Side-chain preferences of a minibinder against Methanocaldococcus jannaschii dUTPase

An arginine that offers both a positive charge and a long aliphatic stem marks one end of the binding site on deoxyuridine 5'-triphosphate nucleotidohydrolase (dUTPase) from Methanocaldococcus jannaschii. Beyond it lie strands bearing aromatic and aliphatic side chains, which an 84-residue minibinder meets mainly with its first and third helices. All complex structures and binding outcomes here are computed, not measured.

Target sequence: IIGANTSKNFFDNLEEEQIQQCGIDLRVWKIFKIEGEGVIDFSNEKRKLPNYIEIFNSEKDEHIKLDRGVYIVKVADYIKIPENVAGFAYPRSSLLRMGATLYSAVHDPGYEGRPEYLMQVFNPITIYKYARIAQIVFVECRDVKGVYEGIYKGR

Starting binder: SELSIEEEDALFDKMMHQGLEEFFELLKNSPNPGKYTPEMRAQVEEMLREIAKENGPDAELADMFMDQFMMPVAAFYAAVAAKQ

This is the structural model for those sequences.
């Protein structure tokens, strides 16, 4: 695992509190609610996406109370991942203790942007603007083609 | 438990970091690292139990760690599948 003193350089606007020993805490920016029915089929002929409705924005809202449900969270942190690094994100233990979680895919080498995560809320939670809800950690990848081969660190 | 919120976060993070390092070590020694076989699942479950035993979290934190660690595992295998 790449230490936070190095991985902080993959970001351009971190607050000191976000920099932990082995990872970087991520801040909420926008929250969306999924509305409408999605349809999925074999051929994509009947495929229909639901709507994403922005219900919270840290730039204009102080906090939001989320009831049980499923949401999309976009983080405020802009990440530029080196070509030889992959990122793995997970919710902070505090979020888990409050009855919510996040689902994340691998952040590929060369990824640049602000990640979005599916958030599942089992118990009502109040989230303030720019709350630290997740941590991302980084590992070295040697061959981008084989993500498992890129986890060579310590060989 | 008697841990402060910050101490609990740090212990949780430590176990997650250790888990990621050990999971990738399991993958390097696997004859078929691109597939989540029953054998790999058993190895991951044993790995998680040993990490929790070694670090001594309370039962709730141990459960949170073991449940949450399956997300990086799933993300890894999804990423492998997307590249095929």
């Amino acid at each position: 695992i790449i230490g936070a003193n190095t991985s902080k350089n993959f970001f351009d606007n971190l607050e000191e509190e976000q920099i932990q020993q082995c990872g970087i805490d991520l801040r909420v920016w926008k929250i969306f609610k999924i509305e409408g029915e999605g349809v999925i089929d074999f051929s994509n002929e009947k495929r229909k996406l639901p709507n994403y409705i922005e219900i919270f924005n840290s730039e204009k809202d102080e906090h939001i109370k989320l009831d049980r449900g499923v949401y999309i969270v976009k983080v405020a942190d802009y990440i530029k991942i080196p070509e030889n690094v992959a990122g793995f994100a997970y919710p902070r233990s505090s979020l888990l203790r409050m009855g919510a979680t996040l689902y994340s895919a691998v952040h590929d080498p060369g990824y640049e942007g602000r990640p979005e995560y599916l958030m599942q809320v089992f118990n009502p939670i109040t989230i303030y603007k720019y709350a630290r809800i997740a941590q991302i950690v980084f590992v070295e990848c040697r061959d981008v083609k084989g993500v498992y081969e890129g986890i060579y660190k310590g060989r | 438990s008697e841990l402060s919120i910050e101490e609990e976060d740090a212990l949780f993070d430590k176990m997650m970091h250790q888990g990621l390092e050990e999971f990738f070590e399991l993958l390097k020694n696997s004859p078929n690292p691109g597939k989540y076989t029953p054998e790999m699942r058993a190895q991951v479950e044993e790995m998680l139990r040993e990490i929790a035993k070694e670090n001594g979290p309370d039962a709730e934190l141990a459960d949170m760690f073991m449940d949450q660690f399956m997300m990086p595992v799933a993300a890894f295998y999804a990423a492998v599948a997307a590249k095929q």

Each candidate is made from, and compared with, the best design so far, called the reference. Mutations always refer to the binder.

1. E60M replaces a helix 3 glutamate that lies against target R97 and forms a salt bridge with it. The candidate is predicted to bind more tightly and becomes the reference. M60 only grazes R97, while farther along the helix binder F76 meets target F88 and binder K83 pairs with target D108. The old salt bridge may be dispensable because binder E8 also pairs with R97.

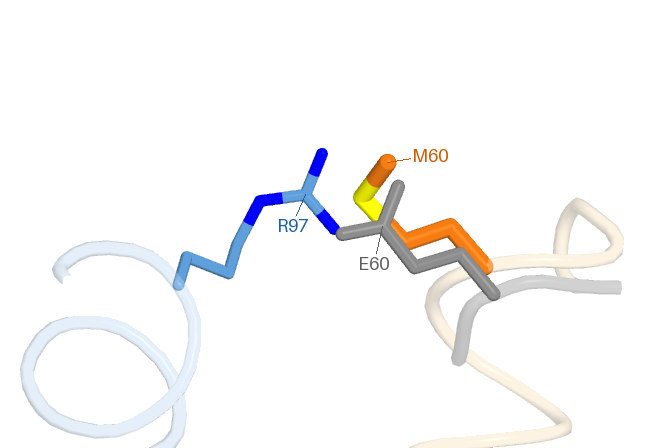
E60M beside target R97, with the old side chain in gray, the new one in orange and the target residue in blue. Dashes in these pictures mark polar contacts in a single prediction; the text follows the consensus of the predictions, so the two can differ.

2. G34L adds a side chain at a loop position with no steady target contact. It scores far below the reference and is dropped. The binder can no longer be placed reliably on the target. Contacts do not explain this, although the loop may need a backbone conformation that favors glycine.

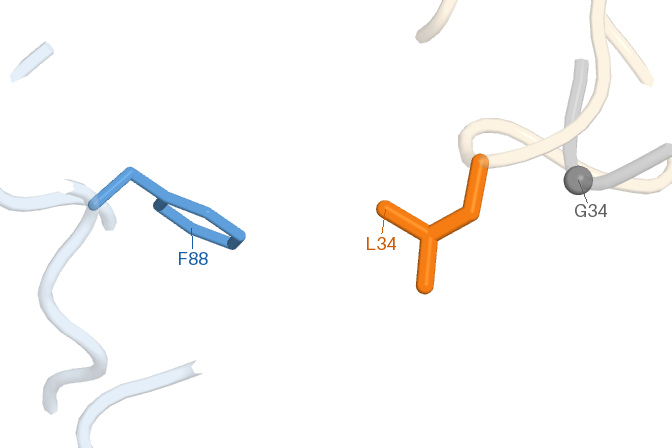
G34L with target F88, the earlier binder superposed on the new pose.

3. K83D reverses the charge of the helix 3 lysine paired with target D108. This is expected to hurt greatly, and K83 stays. No dependable binding mode emerges, plausibly because an attraction gives way to repulsion between two carboxylates.

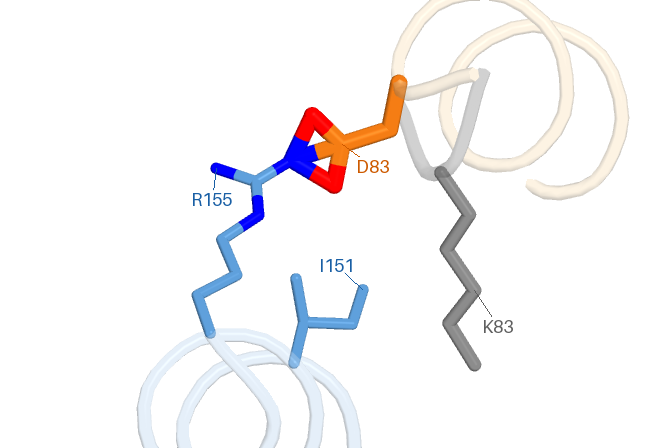
K83D with target I151 and R155, the earlier binder superposed on the new pose.

4. D13N+P72N+A79W alters both interface helices. Binder D13 hydrogen-bonds to target Q135 but sits near the like charge of target D25, while P72 rests on target F88 and A79 on target V106. The candidate is predicted to bind much more tightly, and all three mutations are carried forward. In a shifted pose, N13 lies against Q135, N72 brushes target A89 and Y90, and W79 covers target V106 and V147 and hydrogen-bonds to D108. Relief of repulsion, removal of a proline from a helix and added nonpolar contact could each contribute, but none is tested alone.

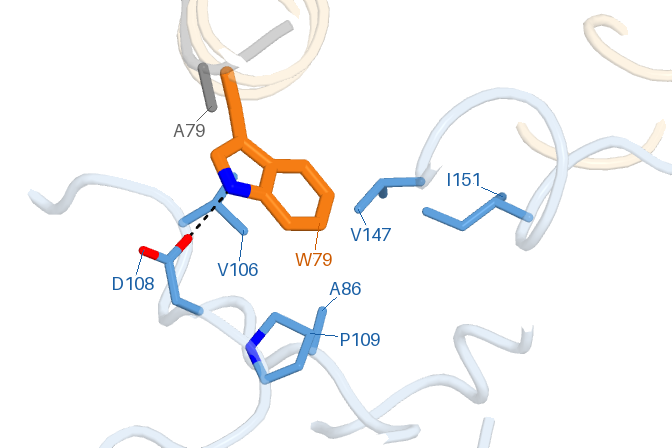
A79W among target A86, V106, D108, P109, V147 and I151.

5. N72L exchanges the asparagine that lightly touches target A89 and Y90. The result scores slightly above the reference and replaces it. L72 makes equally faint contact, though binder N13 gains a hydrogen bond to target Y90 and binder E21 one to the backbone of target I1. Leucine's greater helix propensity may account for the small gain.

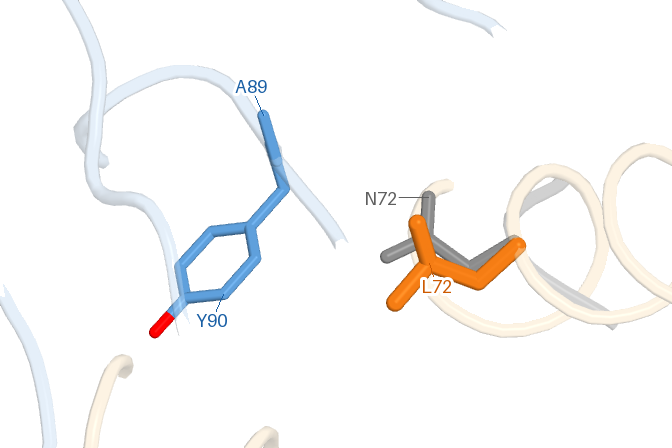
N72L next to target A89 and Y90.

6. M16V shortens a helix 1 side chain that lies on target Y90. Predicted binding is far weaker, so methionine is retained. The model finds no convincing arrangement of the complex. Valine probably lacks the reach to cover the ring, and its branched shape is less suited to a helix.

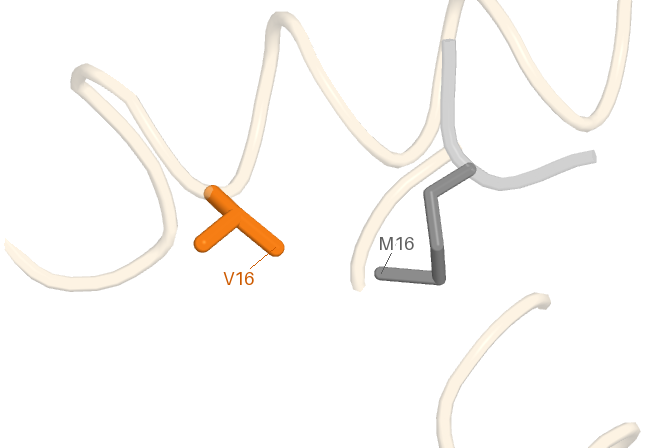
M16V, the earlier binder superposed on the new pose, with no target residue near enough to draw.

7. L61W enlarges a helix 3 residue in marginal contact with target S93 and R97. The mutation is expected to hurt and is not kept. W61 now presses against both residues, but R97 loses its packing with binder E8 and its salt bridge with binder D58. The indole appears to gain contact at the expense of the arginine's existing partners.

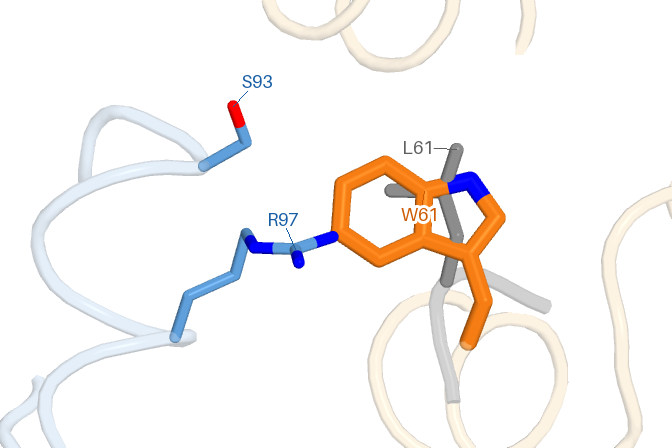
L61W beside target S93 and R97.

8. L20Y changes a helix 1 leucine nestled among target I1, F88 and V137. It scores below the reference and is set aside. Y20 keeps the same neighbors, while other contacts lapse, including that of binder F24 with target I151. The hydroxyl or the ring's particular shape may fit this nonpolar patch poorly.

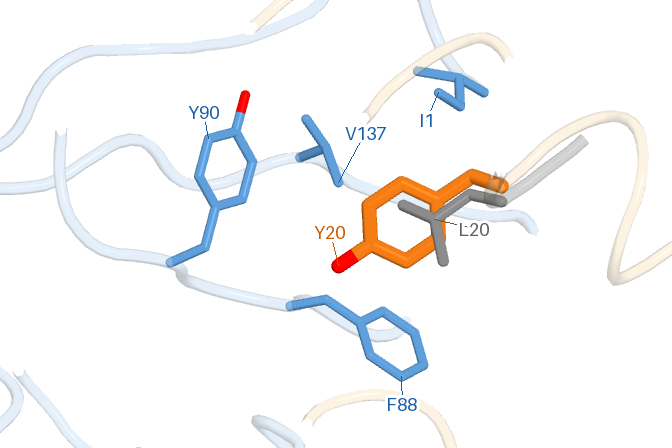
L20Y among target I1, F88, Y90 and V137.

9. E8D+S30A+W79V changes the glutamate that packs and pairs with target R97, a loop serine with no steady contact, and the tryptophan on target V106, V147 and D108. The combination is predicted to bind more weakly and is discarded. D8 keeps both interactions with R97 and adds a hydrogen bond to target S93, A30 remains out of contact, and V79 touches only V106. This candidate alone cannot assign the loss to any one mutation.

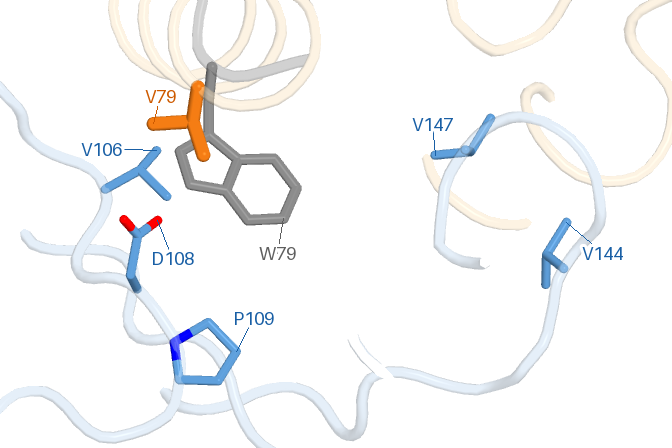
W79V, one of the three mutations, with target V106, D108, P109, V144 and V147.

10. E21W replaces a helix 1 glutamate that touches target I1 and hydrogen-bonds to its backbone. The candidate falls far below the reference, which stands. W21 finds no stable partner, suggesting that the indole gives up a polar contact and supplies nothing in return.

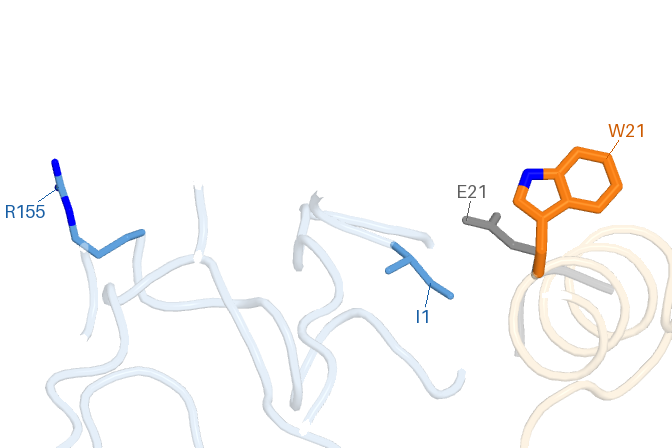
E21W with target I1 and R155.

11. E21Y puts a smaller aromatic ring in place of the same partner of target I1. It is expected to hurt, and E21 is kept. Y21 also makes no steady contact. Both results suggest that the start of the target chain suits a carboxylate better than a ring.

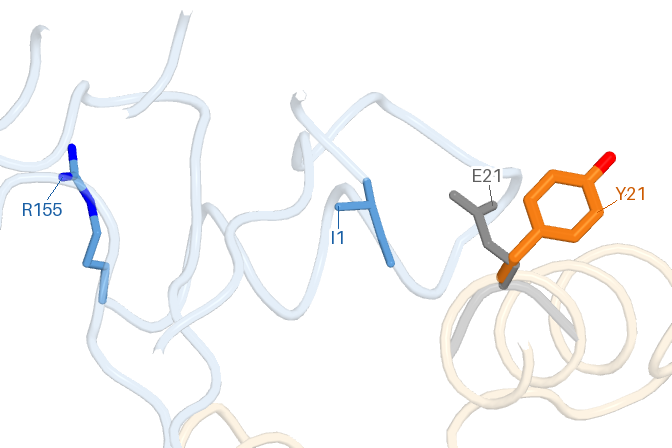
E21Y with target I1 and R155.

12. W79V, now alone, removes the indole that contacts target V106, V147 and D108. It scores level with the reference, which is retained. V79 reaches only V106, while binder Q68 and M71 gain contacts with target S104, so the additional tryptophan contacts seem replaceable. The loss in candidate 9 therefore probably involves E8D, S30A or their combination with valine.

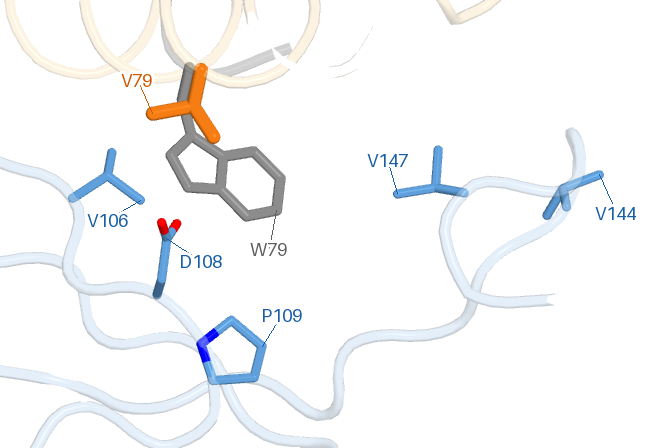
W79V as a single mutation, with target V106, D108, P109, V144 and V147.

13. L20W substitutes tryptophan for the leucine on target I1, F88 and V137. Predicted binding is essentially unchanged, and leucine stays. W20 contacts the same residues. Because this larger ring is tolerated, bulk alone cannot explain the tyrosine result, and the hydroxyl or ring geometry is the likelier cause.

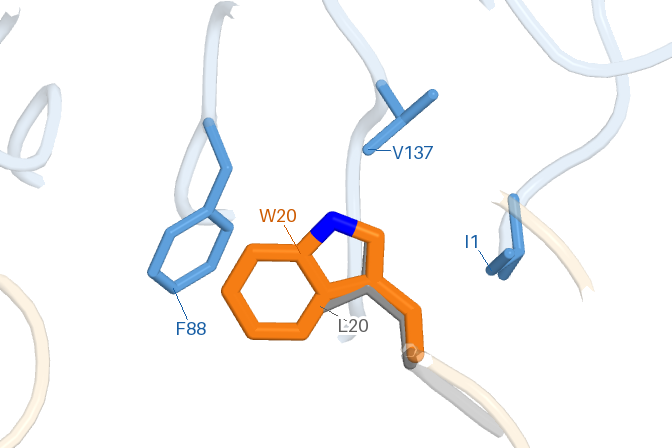
L20W among target I1, F88 and V137.

14. M64N replaces a helix 3 methionine that spans target S93, L96 and R97. The candidate is predicted to bind far more weakly and is rejected. Its placement on the target becomes uncertain. A short polar amide is presumably a poor substitute for a flexible nonpolar chain against the leucine and the arginine stem.

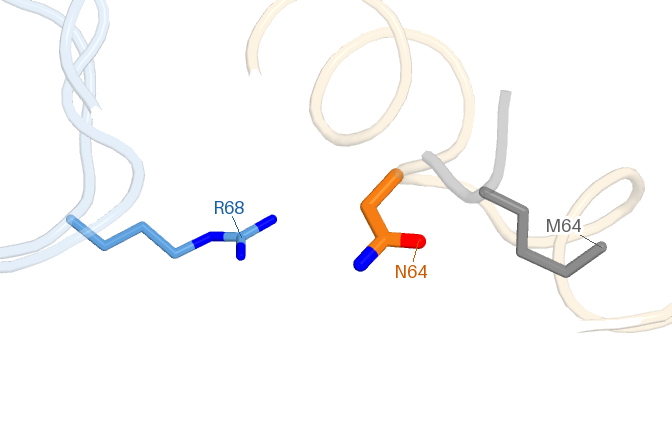
M64N with target R68, the earlier binder superposed on the new pose.

15. D9Q neutralizes a helix 1 aspartate that pairs with target R92 and hydrogen-bonds to target S93. It scores slightly below the reference and is not adopted. Q9 hydrogen-bonds to target R92 and S94, which may make up for much of the lost salt bridge.

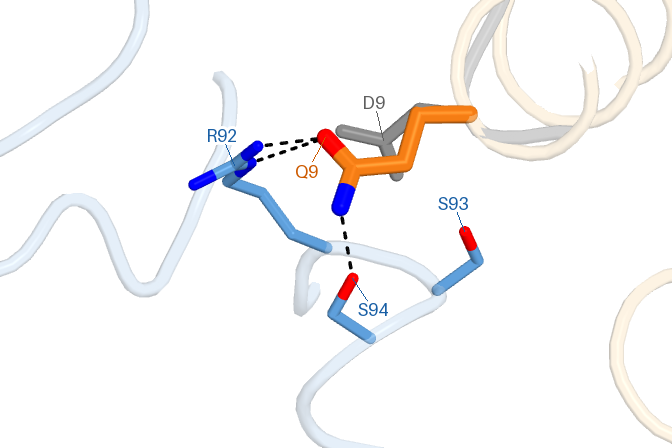
D9Q beside target R92, S93 and S94.

16. E6D shortens a helix 1 acid that has no lasting contact with the target. It is expected neither to help nor to hurt, and the reference is unchanged. D6 likewise makes no steady contact, as fits a conservative exchange outside the interface.

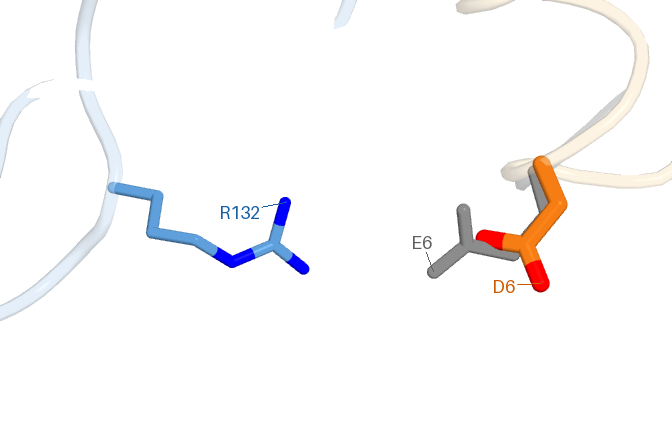
E6D with target R132.

17. F12D puts an acid in place of the helix 1 ring seated on target Y90, S93 and L96. Much weaker binding is predicted, so F12 remains. D12 touches S93 and forms a salt bridge with target R97, but leaves Y90 and L96. The new ion pair apparently cannot repay the loss of nonpolar packing.

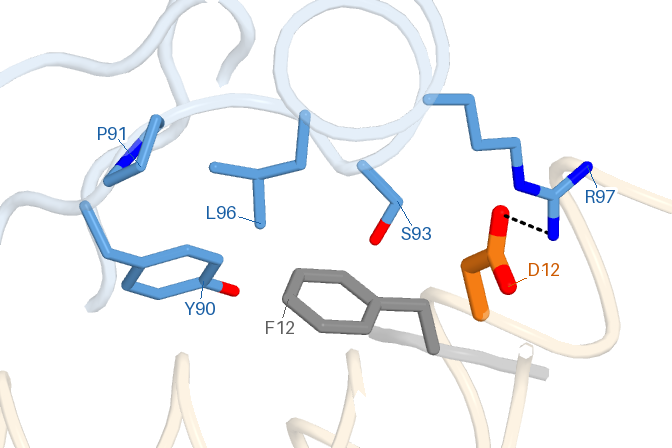
F12D among target Y90, P91, S93, L96 and R97.

18. W79Y swaps the indole on target V106, V147 and D108 for a phenol. The candidate scores a little below the reference and is not kept. Y79 lies against target V106 and C141 without bonding to D108, and binder K83 also loses its salt bridge to that residue. Since valine is tolerated here, the small cost may reflect losing both links to D108 at once.

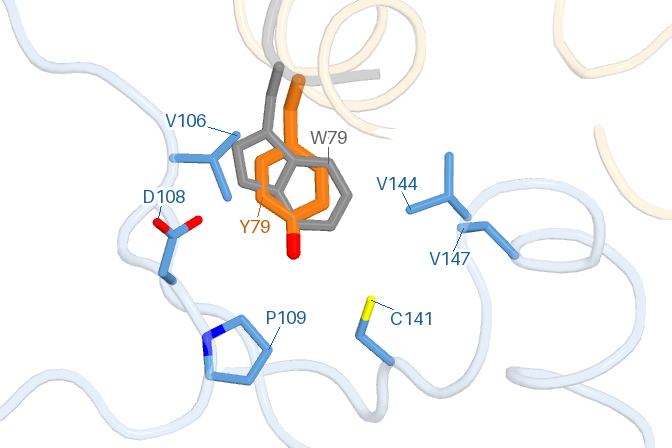
W79Y with target V106, D108, P109, C141, V144 and V147.

The best design overall is candidate 5, which carries D13N+E60M+P72L+A79W relative to the start. It is predicted to bind much more tightly than the starting binder, and its interface is modelled with moderate confidence.

Final binder: SELSIEEEDALFNKMMHQGLEEFFELLKNSPNPGKYTPEMRAQVEEMLREIAKENGPDAMLADMFMDQFMMLVAAFYAWVAAKQ

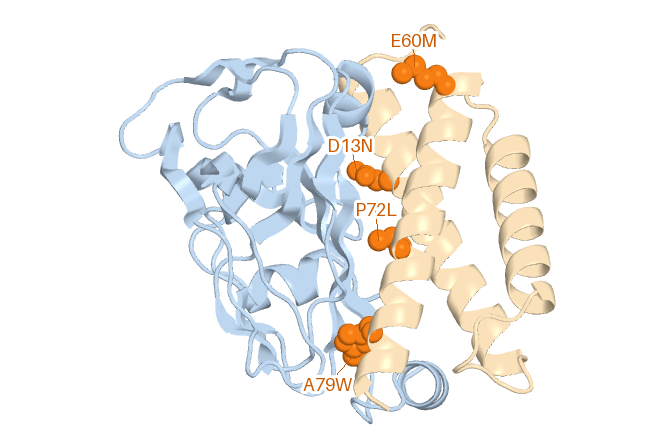
The final complex, with the target in pale blue, the binder in pale orange and side chains that differ from the start as orange spheres.

The predictions favor a nonpolar core of binder F12, M16 and M64 over target Y90, L96 and the stem of R97, where each shorter or more polar replacement tried is very costly. Binder position 20 accepts leucine or tryptophan against target I1, F88 and V137, but tyrosine fares worse. Position 79 accepts tryptophan or valine on target V106, with tyrosine slightly behind. Methionine is preferred to glutamate at 60, and leucine narrowly to asparagine at 72.

Around this core, the predictions favor binder K83 opposite target D108, binder E21 at target I1 and, mildly, binder D9 opposite target R92. Glutamate at 8 and neutral asparagine at 13 are supported only by combined mutations. The changes to avoid are an acid at 12 or 83, valine at 16, asparagine at 64, an aromatic ring at 21, tryptophan at 61, and leucine in place of the loop glycine at 34.